The site on the cyanophage baseplate Pam3 plug gp18 domain-containing protein posed a mixed chemical problem. Hydrophobic side chains lay among acidic ones across strands and loops, so a binder had to cover nonpolar surface without burying carboxylates unpartnered.

Target sequence: MAVRDYIPIEIDNIPELFEIDLAGRSYLFGINYAASEDLYSVDLYDINEVPIILGEKLVLNERLWSDFVNDQLPPIDIVPLDESGKEQCITKENFMKTVFLYVDDLSDEVQNPSLDNEVG

Starting nanobody: EVQLVESGGGLVQPGGSLTLSCAASGFTFSDYGMAWYRQAPGKKRELVAYISIHGLTIYMKSVKGRFTISRDNAKNSVYLQMNSLRAEDTAVYYCAARGRNGDGNYWGQGTLVTVSS

Backbone model:
């Protein structure tokens, strides 16, 4: 089980907005590049183009939207990773070459209710 | 030597169906996510469908419900079943193997699909 699935982004088409099904729901997924900061970011919309979360910075080894609790988010773990262990950050030169936006199905892991539901 | 060989393209009427096939050789097929891309004249190449190593599928919205990607690792092959074809589906369709860990992508030569009445 060492190999994860990833989102096949076409870097020559960035900035791009495309429609993608994640865990059985459809989303619009925007990918952008800011040359002044050498960083990529993700915009997530529902299929009606209503923003869910915009401007999520891609940071190596950090899960997208990890600091959000929002029922509209896909129940799937999305994380930029370098499986070789050689890269220290995401750059224009390494994205979709050695650093990939990996997905992992969290549906089996995301069964615990929020702790806020228990305060009651 | 890596080869991806597409077949199954052709002329079809709107509403018709085609099955594209891609036979792979020269690499460990089961280690690669596989994709179909298409390019119409004057347009950028776009991802149509993707199937991961573990069978996760991704479709562009305009083809979801009409197109189905599948793979057969025993035959080193990936397929695209295209139903309810429309004029806007006319393009050259390319099979691709998506690399990882610094590996490059592999591309087929393409197969033409023309949807016209």
């Amino acid at each position: 089980m060492a190999v994860r699935d990833y989102i096949p982004i076409e870097i020559d088409n960035i900035p791009e907005l495309f429609e993608i099904d994640l865990a059985g729901r459809s989303y619009l997924f925007g990918i952008n590049y800011a040359a002044s900061e050498d960083l990529y970011s993700v915009d997530l919309y529902d299929i009606n183009e209503v923003p869910i979360i915009l401007g999520e910075k891609l940071v190596l080894n950090e899960r997208l939207w990890s600091d959000f609790v929002n029922d509209q988010l896909p129940p799937i773990d999305i994380v930029p990773l370098d499986e070789s262990g050689k890269e220290q950050c995401i750059t224009k030169e390494n994205f979709m070459k050695t650093v990939f936006l990996y997905v992992d199905d969290l549906s089996d892991e995301v069964q615990n209710p929020s702790l806020d539901n228990e305060v009651g | 030597e890596v080869q991806l060989v597409e077949s199954g393209g052709g002329l079809v009427q709107p509403g018709g169906s085609l099955t594209l096939s891609c036979a792979a050789s020269g690499f460990t097929f089961s280690d690669y996510g596989m994709a179909w891309y298409r390019q119409a004249p004057g347009k950028k190449r776009e991802l149509v469908a993707y199937i991961s190593i573990h069978g996760l599928t991704i479709y562009m919205k305009s083809v979801k419900g009409r197109f189905t990607i599948s793979r057969d690792n025993a035959k080193n092959s990936v397929y695209l079943q295209m139903n309810s074809l429309r004029a806007e589906d006319t393009a050259v369709y390319y099979c691709a193997a998506r690399g990882r860990n610094g590996d490059g992508n592999y591309w087929g030569q393409g197969t033409l699909v023309t949807v016209s009445s």

All structures and outcomes here were predicted computationally, and none was tested by experiment. Numbering runs sequentially along each chain, not by an antibody scheme.

At the start, the binder's CDR2 lay against target V3, D5, P8 and I20, while its CDR3 reached target Y6, E83, K97 and F100. Each step edited the incumbent, the best design so far.

## Step 1: I53V, H54S, R98Y

According to the prediction, the I53V/H54S/R98Y variant bound far worse than the incumbent. In CDR2, I53 and H54 had covered target V3, with H54 also hydrogen-bonding to target D5. In CDR3, R98 had rested on target Y6 and P8. The variant could not be placed reliably, and no single edit could be blamed.

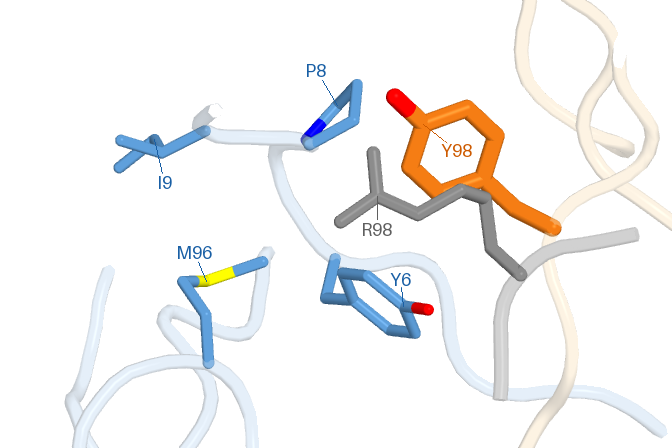
R98Y beside target Y6 and P8, with the old side chain gray, the new one orange and target residues blue. Each close-up shows one of several predicted models, with close polar atoms joined by dashes; the text counts only contacts that most of the models share.

## Step 2: S52K, D103Y

The predicted consequence of S52K with D103Y was greatly weakened binding. Binder S52 had hydrogen-bonded to target D5, whereas D103 in CDR3 had only grazed target K97. No dependable binding mode emerged. Lysine complements aspartate in charge but may have been too long here.

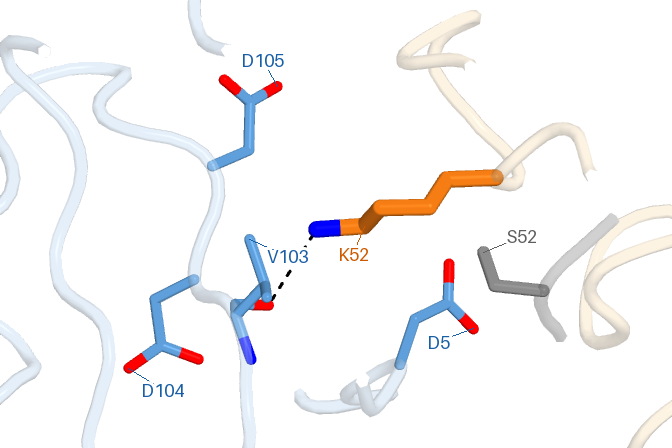
S52K near target D5, V103, D104 and D105.

## Step 3: Y59K, R98K

Y59K and R98K left the nanobody a stronger predicted binder, and both were carried forward. In CDR2, Y59 had only brushed the target strand, while K59 lay against target E19 and paired with its backbone. Binder K98 exchanged arginine's packing for a salt bridge to target E10. Elsewhere, binder L56 reached target V103 and framework K64 bonded to the backbone of target I47, though hydrogen bonds to target N13 and K97 disappeared. Both lysines plausibly suited their acidic neighbours, but their contributions could not be separated.

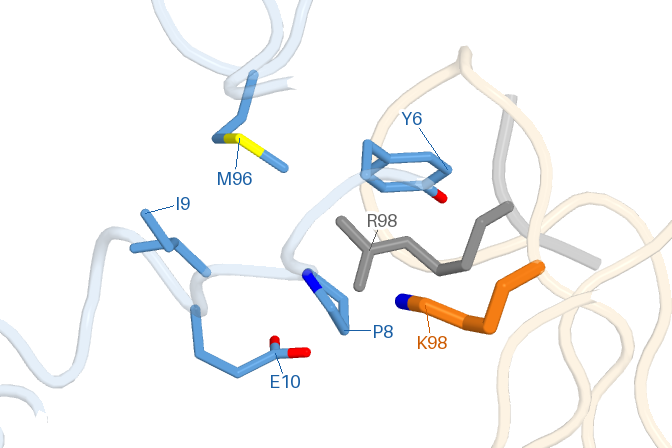
R98K among target Y6, P8 and E10.

## Step 4: D31L, I53P, L56M

Grafting D31L, I53P and L56M onto the incumbent improved its modelled grip, and all three were kept. In CDR1, L31 settled against target V3, which aspartate had scarcely reached. Binder P53 also touched that valine but gave up a backbone hydrogen bond to target D5. In CDR2, M56 retained leucine's contacts with target I20 and V103 and added target I7 and L22. Broader hydrophobic coverage probably explained the joint gain.

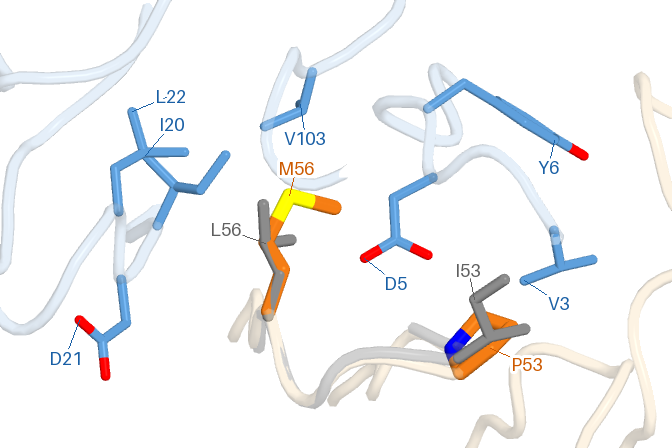
L56M and I53P with target V3, I20, L22 and V103.

## Step 5: Y50W, G99D

The Y50W/G99D variant's affinity was estimated to be far below the incumbent's. W50 in CDR2 still met target P8, and D99 in CDR3 kept the backbone bond to target Y6. However, binder L31 lost target V3, M56 lost target I7, and K98 lost its salt bridge. Added bulk, or new negative charge near an acidic surface, may have shifted the binder.

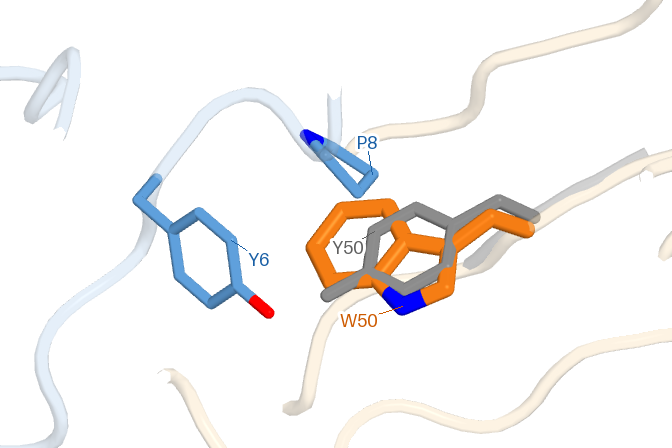
Y50W beside target Y6 and P8.

## Step 6: M56L, I58V

The M56L/I58V variant was predicted to bind about as well as the incumbent, which stayed in place. Binder L56 gave up target I7 and L22, while V58 kept isoleucine's contacts with target P8, F18 and I20. Framework L47 gained contact with target P8, perhaps compensating.

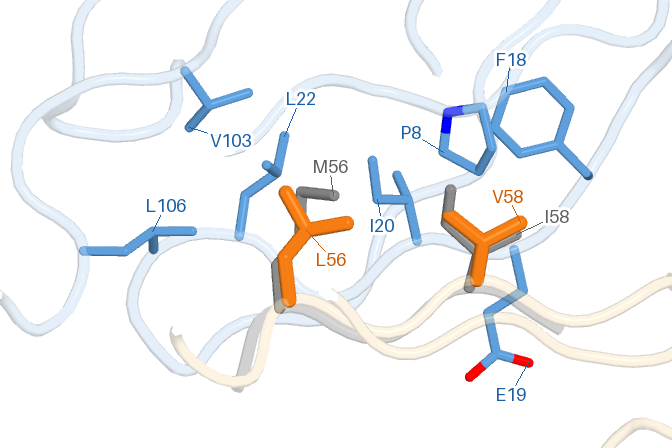
M56L and I58V with target P8, F18, I20, L22 and V103.

## Step 7: Y50W, R100Q

The computed consequence of Y50W with R100Q was weakened binding. Binder W50 again sat on target P8. In CDR3, R100 by now only skimmed target A2 and V3, whereas Q100 packed against that valine and bonded to the backbone of target R4. These contacts did not explain the loss, although the recurrence of Y50W cast suspicion on the larger ring.

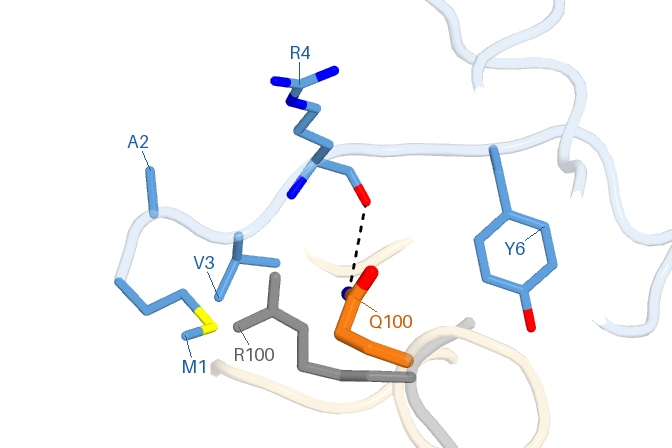
R100Q near target A2, V3 and R4.

## Step 8: M56L, K59Y

M56L and K59Y left the nanobody a weaker predicted binder. Leucine again missed target I7 and L22. Binder Y59 kept the backbone bond to target E19 but no longer packed against it, and new hydrogen bonds to target D12 and K97 did not rescue the variant. Since M56L had been tolerated alongside I58V, losing the lysine was the likelier cause.

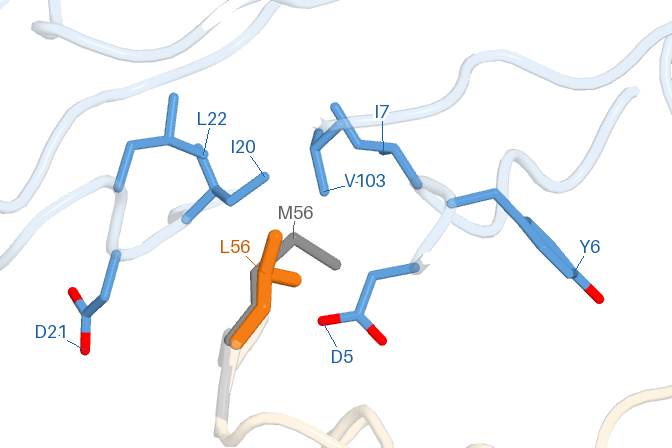
M56L among target I7, I20, L22 and V103.

## Step 9: K59Y, N101Y

Grafting K59Y and N101Y onto the incumbent loosened its modelled grip. Binder Y59 again retained only the backbone bond to target E19. In CDR3, Y101 replaced asparagine's glancing contacts with a hydrogen bond to target S84 and packing against target S84 and T98. The decline fitted a preference for lysine beside the glutamate, though Y101 could have contributed.

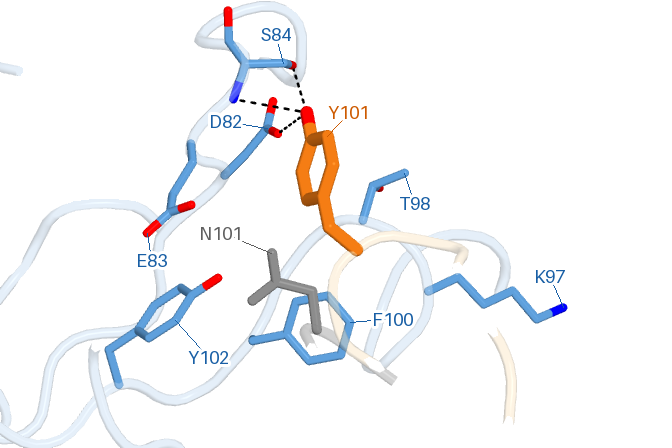
N101Y near target E83, S84 and T98.

## Step 10: S52R, I58L

The S52R/I58L variant's estimated affinity fell far below the incumbent's. Binder S52 had engaged target D5, and I58 had covered target P8, F18 and I20. The new complex was too uncertain to interpret. As in step 2, crowding by a long side chain at binder position 52 was plausible.

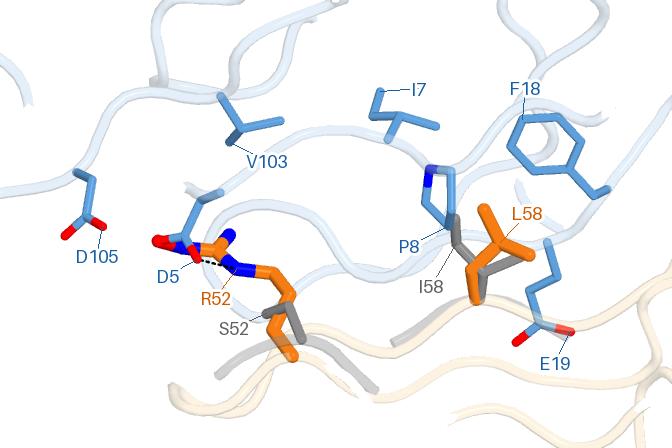
I58L and S52R with target D5, P8 and F18.

## Step 11: H54S, N101Y, N105Y

According to the prediction, the H54S/N101Y/N105Y variant bound much worse than the incumbent. Binder S54 still hydrogen-bonded to target D5 but lacked histidine's packing against target V3 and D5. In CDR3, Y101 leaned on target T98 and F100, while position 105 made no lasting contact before or after. The bond alone seemed a poor substitute for the imidazole ring.

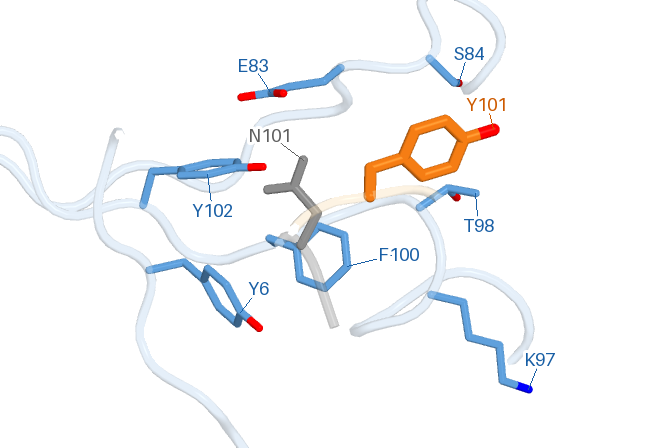
N101Y beside target T98 and F100.

## Step 12: H54N, K59Y, N101Y

The predicted consequence of H54N, K59Y and N101Y was weakened binding. Binder N54 hydrogen-bonded to target D5 and the backbone of target V3 but stopped packing against that valine. Binder Y59 lost packing with target E19, and Y101 bonded to target E83. Framework K64 left target I47 for a salt bridge with target E19. The added polar contacts apparently did not repay the losses.

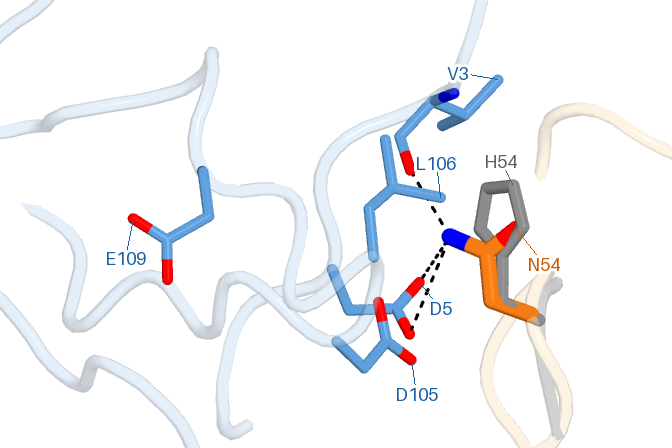
H54N beside target V3 and D5.

## Step 13: G55Y, G102A

G55Y and G102A left the nanobody about as good a predicted binder, and neither was kept. In CDR2, G55 had grazed target D5, and tyrosine found no stable partner. In CDR3, A102 traded faint contact with target Y6 and F100 for faint contact with target M96. Both positions looked peripheral. New contacts from binder H54 and R100 to target V3 and E83, respectively, brought no clear benefit.

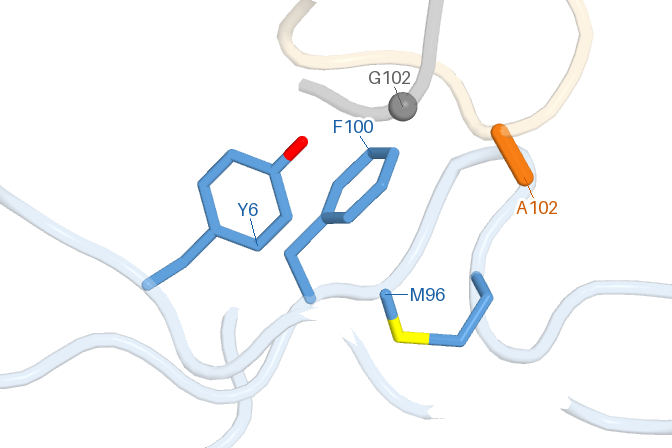
G102A near target Y6, M96 and F100.

## Step 14: H54S, M56L, N101G

Grafting H54S, M56L and N101G onto the incumbent greatly loosened its modelled grip. Binder S54 kept only the bond to target D5, L56 lost target I7 and L22, and G101 merely brushed target F100. Binder L31 also slipped off target V3. Thinning the packing at two patches together probably cost the most.

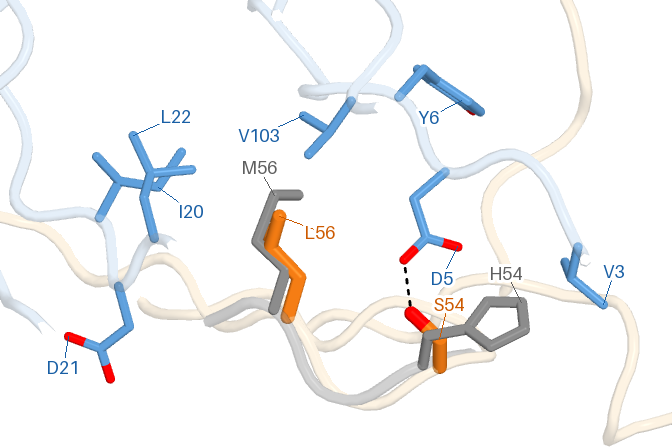
M56L and H54S with target V3, D5, I20 and L22.

## Step 15: L31R, R100A

The L31R/R100A variant's affinity was estimated to be close to that of the incumbent, which was retained. Binder R31 contacted target V3 as leucine had, presumably through its aliphatic stem. Binder A100 settled against target Y6 and F100, replacing arginine's marginal contacts.

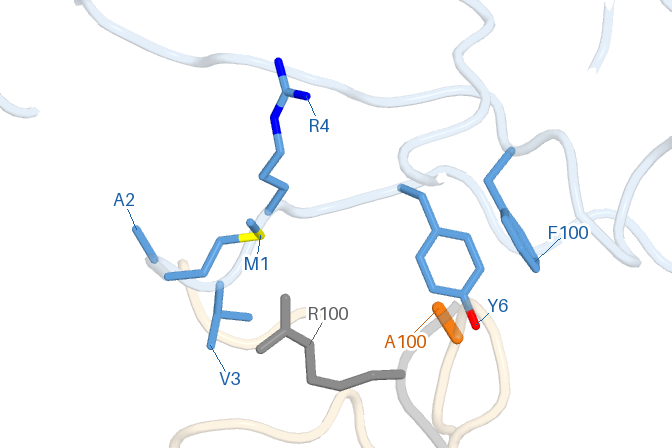
R100A among target A2, V3, Y6 and F100.

## Step 16: S52D, P53L, G102R

The S52D/P53L/G102R variant was predicted to bind far worse than the incumbent. Binder S52 and P53 had held target D5 and V3, while G102 had made little contact. The variant had no trustworthy placement. Repulsion between binder D52 and target D5 was one possible cause, and losing proline's loop constraint another.

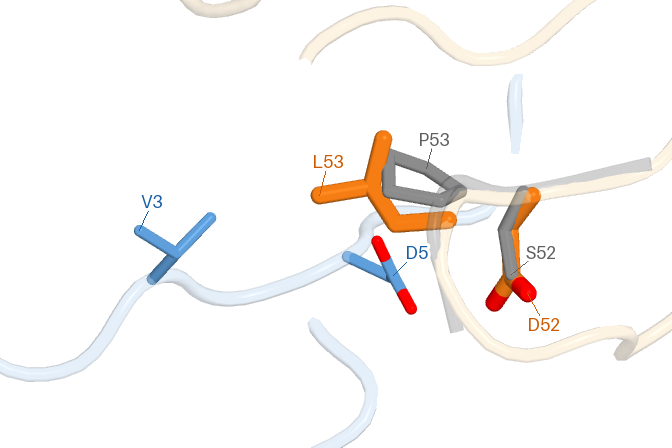
P53L and S52D beside target V3 and D5.

## Step 17: L31V, G102S

The computed consequence of L31V with G102S was essentially preserved binding, and the incumbent stood. Binder V31, though shorter, still reached target V3. Binder S102 only grazed target E10, remaining as marginal as glycine.

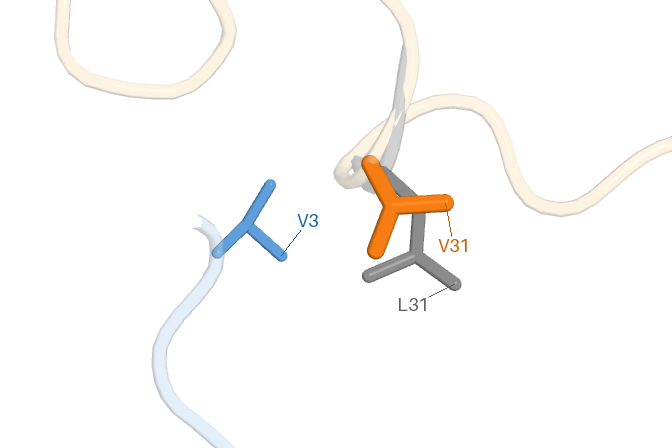
L31V beside target V3.

## What the predictions favored

The best design came from step 4 and carried D31L, I53P, L56M, Y59K and R98K. It was predicted to bind far better than the start, with a confidently modelled interface.

Final sequence: EVQLVESGGGLVQPGGSLTLSCAASGFTFSLYGMAWYRQAPGKKRELVAYISPHGMTIKMKSVKGRFTISRDNAKNSVYLQMNSLRAEDTAVYYCAAKGRNGDGNYWGQGTLVTVSS

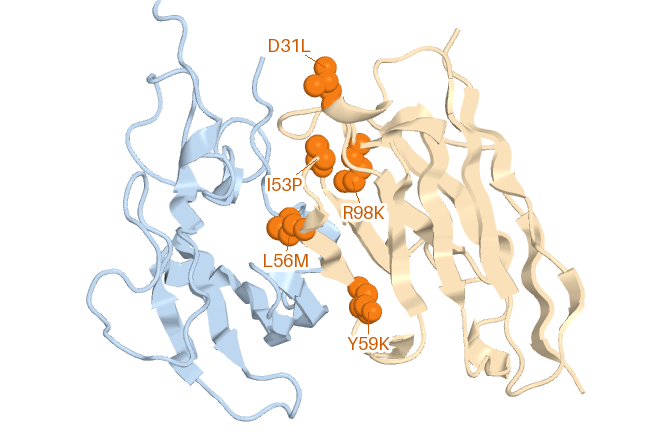
The final complex, with the target pale blue, the binder pale orange and side chains differing from the start as orange spheres.

The predictions favored an interface centred on CDR2, although edits always came in groups, so individual preferences remain inferences. Target V3 and D5 were best served by small, hydrogen-bonding S52 and by H54, which both bonded and packed, with P53 between them. The target's hydrophobic patch suited aliphatic side chains at binder 56 and 58, with Y50 on target P8. Binder T57 and K59 paired with the target strand's backbone, and lysines at binder 59 and 98 suited target E19 and E10. Framework Y37 and K61 added bonds to target E10 and E49.

Binder positions 31, 55, 100 and 102 tolerated some variety. The predictions argued against long or charged residues at binder 52, serine or asparagine at 54, and tyrosine at 59. Tryptophan at 50, aspartate at 99 and tyrosine at 101 also appeared only in designs predicted to bind more weakly.